Nanobody design against a Paenibacillus C40 peptidase

Let's start with an arginine. It sits on a loop of our target, a C40 family peptidase from Paenibacillus, and offers both a positive charge and a long stem to pack against. The rest of the site is largely nonpolar strand and helix.

Here is the target, possibly one domain of the protein: MKSLGTPYEYGSSRSSTATFDCSDFVRQAYKDALGLTLPADSRQQGDYIKDNGTAVYSIDSLKRGDLVFFMSYKGSSAKSYQGIDKQKQRITHVAIYLGNGQLLHTYSKESGGVIVDQLDGAWVHRFMFGGSVLK

And here is our starting nanobody: QVQLQESGGGLVQPGGSLRLSCAASGLTGSFLLMSWYRQAPGKERELVATTVSVGSGTQYADSVKGRFTISRDNAKNTVSLQMNSLKPEDTAVYYCNLYYLRRGGVDEYWGQGTQVTVSS

Predicted starting complex, target first:
């Protein structure tokens, strides 16, 4: 895993099947840190963010600590997402934004796979919105 | 006020071992992510090992895999780095790094560093 706040070229293949594990990580992290219990899955967590009025729809507007929500993987290139209304897509993945284009997330508790990824490539194309858990 | 305190550095012969420790104080909850970085003279700071408080995620730089082991004590907000089979190229200042999730966001903190010197 790469340094947080410094450039690092760690990449990993992502499975689209880890949506529940990603939301479970986020839920547990907020419970452990703040005693705050977030909704059970990434779709409900996304609704929570929209309902609290903190949603931002540009990557440049993300702040460290925001939750970030993504649609399904459809390919590595922008062309695979052409013509898609991202805001009408189902949320399939959630991460914690660490700042400087870095995502903290997991695909499975059992794999021990909490990793820091760069918000680049397919993640940029899958980006739907993000926002702060607390107003 | 959050503070990081590293300890355990020192001088050791090649093939020897050291154990570094980093304790975070001033937190109202658990850390989110703690890491060890190192910086040799004239080189850029590089990630050595990382652990998270939630789950079992650990990651290592390729140059230290199989030789270094990161471990954590969530109750004490402390991480340790067991460094075995040390080589001269492991000589560096080792820094503790913390991401701490609090109300309003995530903050990043750095320790002052502890010197590790591997020399005959």
């Amino acid at each position: 895993m790469k340094s947080l706040g410094t450039p690092y070229e760690y990449g990993s293949s992502r499975s689209s099947t880890a949506t529940f594990d990603c939301s479970d990580f986020v839920r547990q992290a907020y419970k452990d840190a703040l005693g705050l219990t977030l909704p059970a899955d990434s779709r409900q967590q996304g609704d929570y963010i929209k309902d609290n009025g903190t949603a931002v729809y540009s990557i440049d507007s993300l702040k460290r600590g925001d939750l970030v929500f993504f649609m399904s993987y459809k390919g590595s290139s922008a062309k695979s997402y052409q013509g898609i209304d991202k805001q009408k897509q189902r949320i399939t993945h959630v991460a914690i934004y660490l700042g400087n284009g870095q995502l903290l997330h997991t695909y499975s508790k059992e794999s021990g796979g909490v990793i820091v990824d760069q918000l680049d490539g397919a993640w940029v194309h899958r980006f739907m919105f993000g926002g702060s858990v607390l107003k | 006020q959050v503070q990081l305190q590293e300890s355990g550095g020192g001088l050791v012969q090649p093939g020897g071992s050291l154990r570094l420790s980093c304790a975070a104080s001033g937190l109202t909850g658990s850390f989110l992510l703690m890491s060890w970085y190192r910086q040799a003279p004239g080189k850029e700071r590089e990630l050595v090992a990382t652990t998270v408080s939630v789950g079992s995620g650990t990651q290592y730089a390729d140059s230290v895999k199989g030789r270094f082991t990161i471990s954590r004590d969530n109750a004490k907000n402390t991480v340790s780095l067991q460094m075995n089979s040390l080589k001269p190229e492991d000589t560096a200042v080792y820094y503790c790094n913390l991401y701490y999730l609090r109300r309003g966001g995530v903050d990043e903190y750095w320790g002052q560093g502890t010197q590790v010197t591997v020399s005959s």

Numbering runs sequentially along each chain, without an antibody scheme, and our arginine is the target's Arg64. Every structure you'll meet is a model, and every effect on binding is predicted from those models, not measured. We make each mutant from the best design so far, the parent, and compare the two.

1. We begin in CDR3 with Arg102 to Thr, and the ranking holds level. Both side chains only graze the target's Leu34, so the charge seems dispensable. The pose shifts, trading the packing of binder Tyr99 on target Arg64 for a backbone hydrogen bond from binder Val106. We keep the parent.

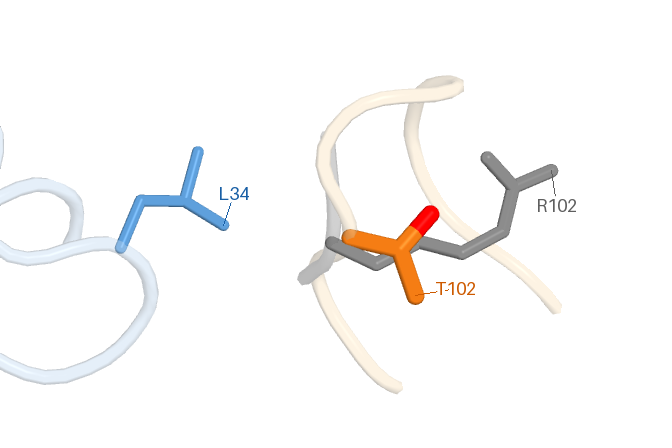
Arg102 to Thr beside target Leu34, with the old side chain gray, the new one orange and target residues blue. These views use one predicted model apiece and draw its polar contacts as dashes; only those that persist from model to model count as bonds in the text.

2. Next come Leu33 to His, Val52 to Ile, Gly57 to Ala and Tyr99 to His. This mutant ranks far lower. Binder residue 33 leaves target Val116 for Leu98 and Leu104, residue 52 leaves target Val114 for Phe25, and residue 99 loses target Arg64. Polar histidines may suit this greasy surface poorly, despite new hydrogen bonds.

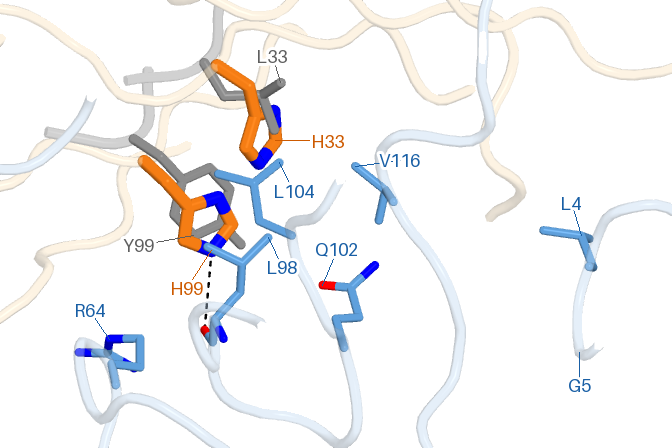
Tyr99 to His and Leu33 to His, with target Arg64, Leu98, Leu104 and Val116.

3. With Leu32 to Val and Ser56 to Ile, computed binding goes down sharply. The valine still meets target Leu104, while the isoleucine, in CDR2, reaches target Ala18 and makes a backbone hydrogen bond with Val114. But the pose moves and binder Tyr99 loses target Arg64, so the added bulk may displace the nanobody.

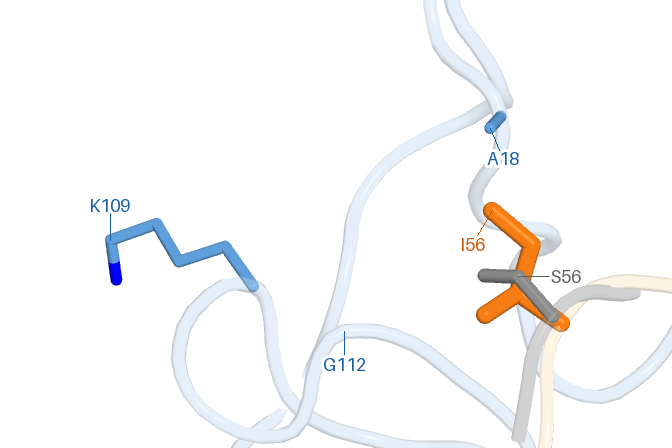
Ser56 to Ile near target Ala18, Lys109 and Gly112.

4. Now take Gln59 to Leu, Leu101 to Ile, Arg103 to Ser and Val106 to Pro. The mutant underperforms badly in silico, with no reliable placement on the target. In the parent, Gln59 lies against target Ile115, Leu101 against Tyr30 and Ala33, and Val106 against Arg64 and Gly65. Disturbing several supports at once may be too much.

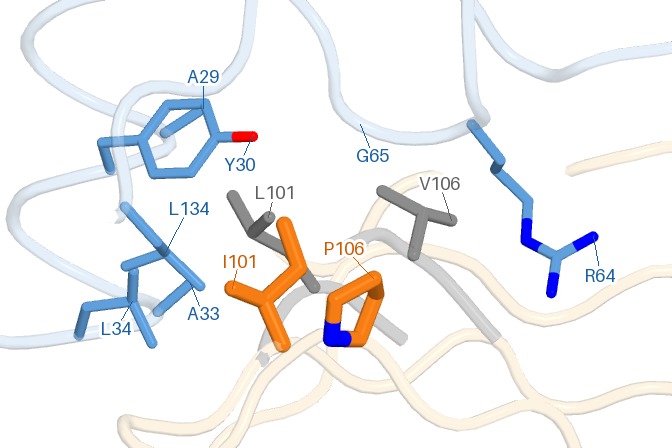
Leu101 to Ile and Val106 to Pro, with target Tyr30, Ala33, Arg64 and Gly65.

5. Tyr99 to Trp with Arg103 to Tyr ranks much worse. The tryptophan keeps target Arg64 and Leu98, and the new tyrosine rests on target Leu134, which the arginine only brushed. These contacts don't explain the drop.

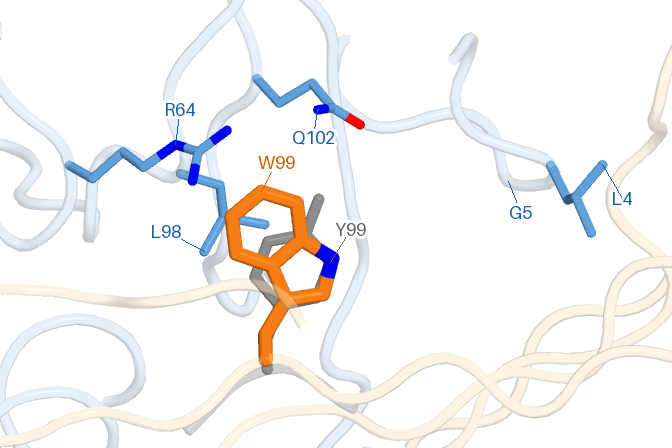
Tyr99 to Trp among target Arg64, Leu98 and Gln102.

6. Asp107 to Ser, in CDR3, is expected to help. The aspartate hardly reaches target Arg64, and the serine has no lasting contact. Binder Val106 gains a backbone hydrogen bond with Arg64 as binder Tyr99 stops packing there. The first mutant makes that same trade without benefit, so it can't be the whole explanation. This becomes our parent.

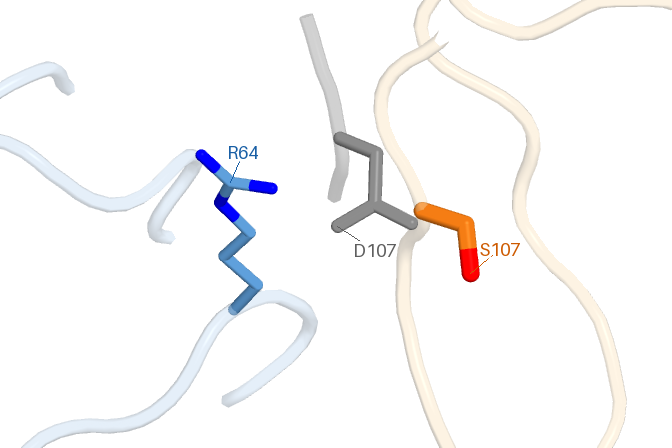
Asp107 to Ser beside target Arg64.

7. Combine Tyr99 to Gln with Leu101 to Met, and computed binding goes far down. Methionine keeps target Tyr30 and Ala33. Glutamine hydrogen-bonds to target Arg64 but gives up the tyrosine's contacts with Leu98 and Gln102, and binder Val106 loses its backbone bond. One polar contact perhaps can't repay those losses.

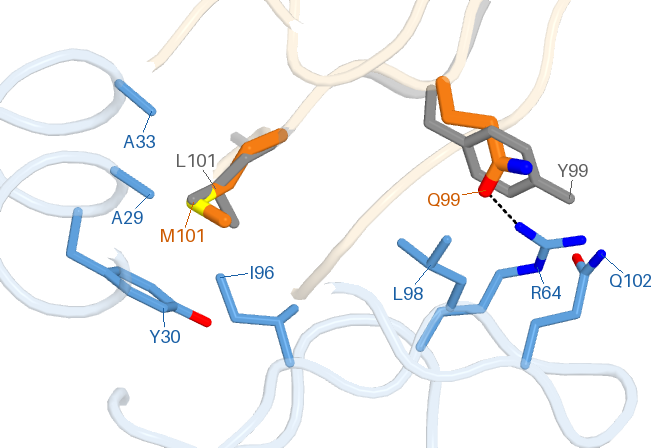
Leu101 to Met and Tyr99 to Gln, with target Tyr30, Ala33, Arg64 and Leu98.

8. Here we have Ser56 to Glu, Arg103 to Gly, Gly105 to Leu and Val106 to Leu, which together rank much lower. In this parent, Ser56 bonds to the backbone of target Val114, Arg103 packs on Leu134, and Val106 bonds to the backbone of Arg64. All three interactions go, and binder Leu105 finds no partner, plausibly leaving both loops less secure.

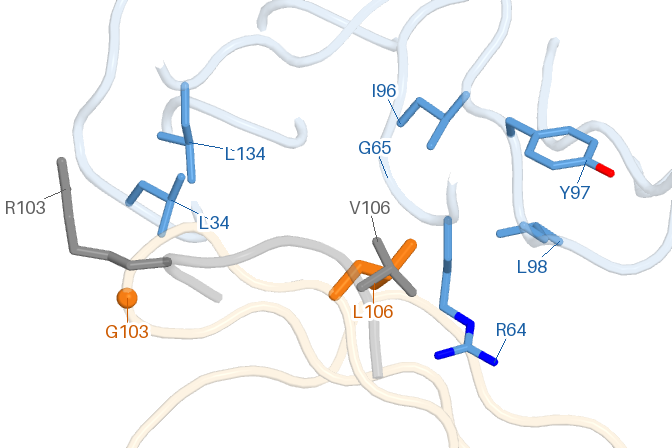
Val106 to Leu and Arg103 to Gly, with target Arg64, Gly65 and Leu134.

9. Ser56 to Thr plus Gly105 to Trp is expected to hurt greatly. The model can't place this mutant with confidence. The parent's Ser56 lies close along target Val114, and its Gly105 skims Arg64; either spot may lack room for a larger residue.

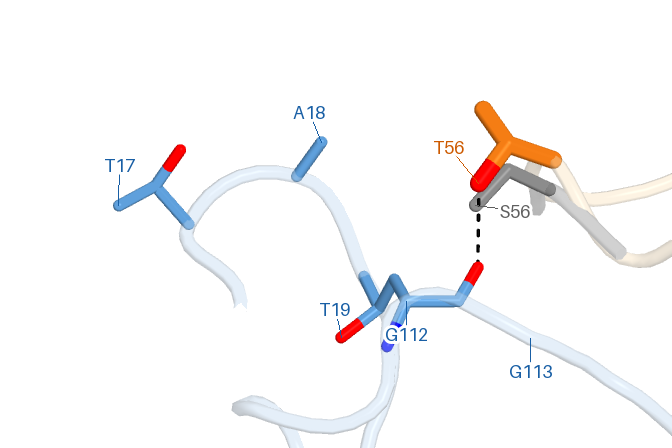
Ser56 to Thr near target Ala18, Gly112 and Gly113.

10. In CDR3 we make Tyr99 to Leu, Tyr100 to Val, Arg102 to Thr and Val106 to Ile. The combination outperforms the parent in silico. Ile106 loses the backbone bond but adds target Leu98 to Arg64 and Gly65, while Leu99 barely reaches the target and residues 100 and 102 stay peripheral. Binder Ser30 gains packing and a backbone bond with target Asp32, and binder Leu101 picks up Ala29. The loops may sit more snugly, though no single change can take the credit. We carry all four forward.

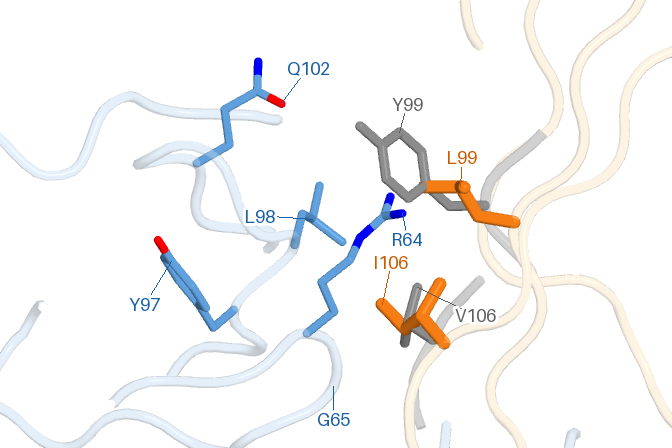
Val106 to Ile and Tyr99 to Leu, with target Arg64, Gly65 and Leu98.

11. What about Leu99 to Tyr with Arg103 to Gly? It ranks far worse. Tyrosine packs against target Arg64 and Leu98, but glycine lets go of Leu134. The pose shifts, and binder Ser30 and Ser56 lose their backbone bonds, suggesting that CDR3 changes can unseat the other loops.

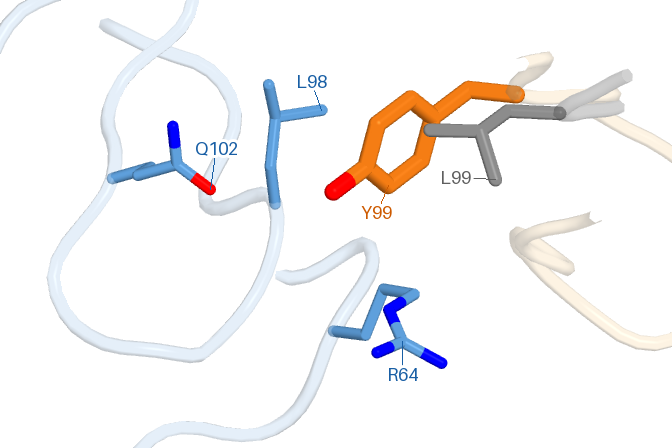
Leu99 to Tyr beside target Arg64, Leu98 and Gln102.

12. For Phe31 to Trp in CDR1 and Thr102 to Val in CDR3, computed binding goes up. Neither aromatic residue touches the target steadily, and valine, like threonine, just grazes target Leu34, so the contacts leave the gain unexplained. Both changes enter the parent.

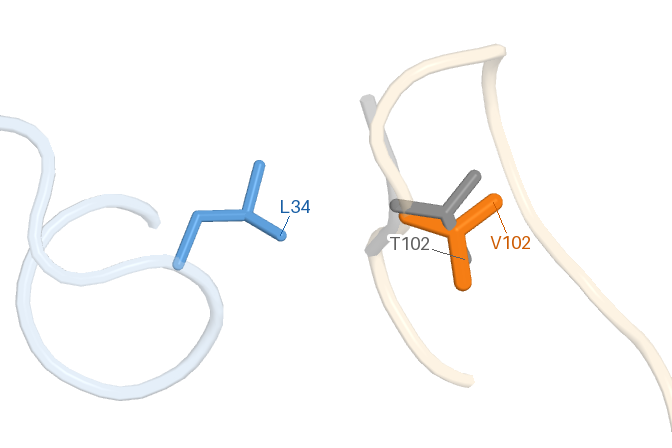
Thr102 to Val beside target Leu34.

13. Ser30 to Ile with Leu101 to Tyr ranks far lower, and no trustworthy pose emerges. The parent's Ser30 holds target Asp32, and its Leu101 nestles among Ala29, Tyr30, Ala33 and Ile96. A tyrosine may overfill that space, or isoleucine may sit badly against the aspartate.

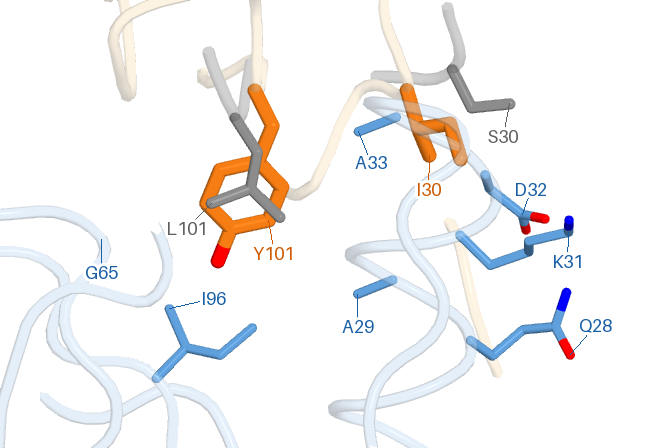
Leu101 to Tyr and Ser30 to Ile, laid onto the parent's pose, with target Ala29, Asp32, Ala33 and Ile96.

14. Leu99 to Met leaves the ranking about where it is. Both flexible, nonpolar side chains touch target Arg64 and Leu98 only lightly, which may make them interchangeable. Leucine stays.

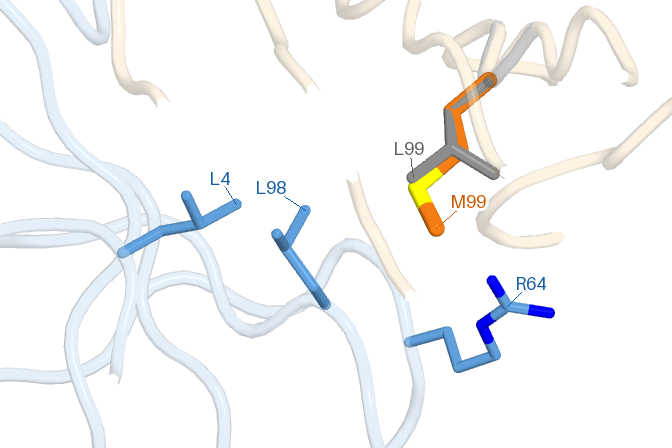
Leu99 to Met near target Leu4, Arg64 and Leu98.

15. Ser56 to Gly, Val102 to Arg, Arg103 to Gly and Gly105 to Leu together underperform heavily in silico. There is no dependable pose to inspect. The parent uses Ser56 at target Val114 and Arg103 at Leu134, and glycines there might loosen both loops.

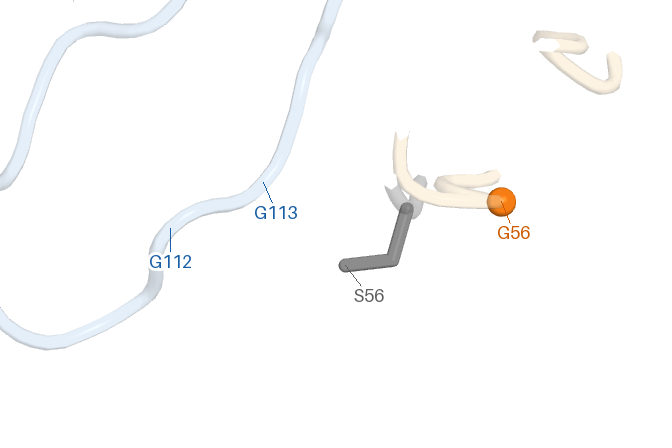
Ser56 to Gly beside target Gly112 and Gly113.

16. With Leu33 to Met in CDR1, computed binding is essentially unchanged. Methionine keeps target Val116 and swaps Leu104 for Leu98, apparently an even exchange of nonpolar contacts. We keep the parent.

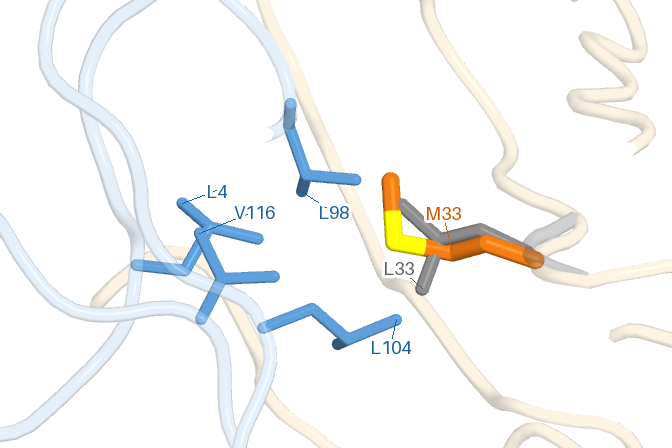
Leu33 to Met among target Leu98, Leu104 and Val116.

The best design, then, is mutant 12, which ranks far above the start and has a confidently predicted interface. It carries Phe31 to Trp, Tyr99 to Leu, Tyr100 to Val, Arg102 to Val, Val106 to Ile and Asp107 to Ser.

Its sequence is: QVQLQESGGGLVQPGGSLRLSCAASGLTGSWLLMSWYRQAPGKERELVATTVSVGSGTQYADSVKGRFTISRDNAKNTVSLQMNSLKPEDTAVYYCNLLVLVRGGISEYWGQGTQVTVSS

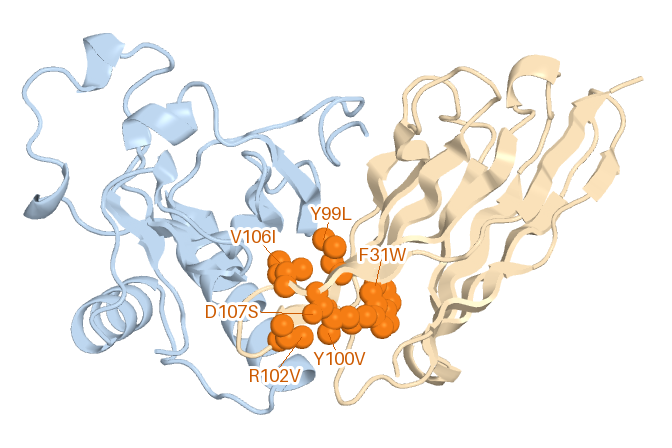
The final complex, target pale blue and binder pale orange, with side chains that differ from the start as orange spheres.

So what does this target want? The predictions favor moderately sized aliphatic side chains at the core. Binder Leu32 and Leu33 cover target Leu104 and Val116, binder Val52 meets Val114, and binder Val54 meets Phe25, Gln28 and Ala29. Binder Leu101 fits against the helix around target Ala33, and Ile106 lies across target Arg64, Gly65 and Leu98. Methionine serves about as well as leucine at binder position 33 or 99.

Around that core, the models favor polar anchors: backbone bonds from binder Ser30, Ser56 and Gln59 to target Asp32, Val114 and Val116 respectively, and a salt bridge from binder Glu108 to target Arg64. Binder Arg103 rests on target Leu134.

Finally, the predictions argue against replacing binder Ser56, Leu101 or Arg103, adding bulk at Gly105, or putting His, Gln or Trp at position 99. Every such mutant ranks far lower, but each carries other changes too, so treat these as cautions about combinations.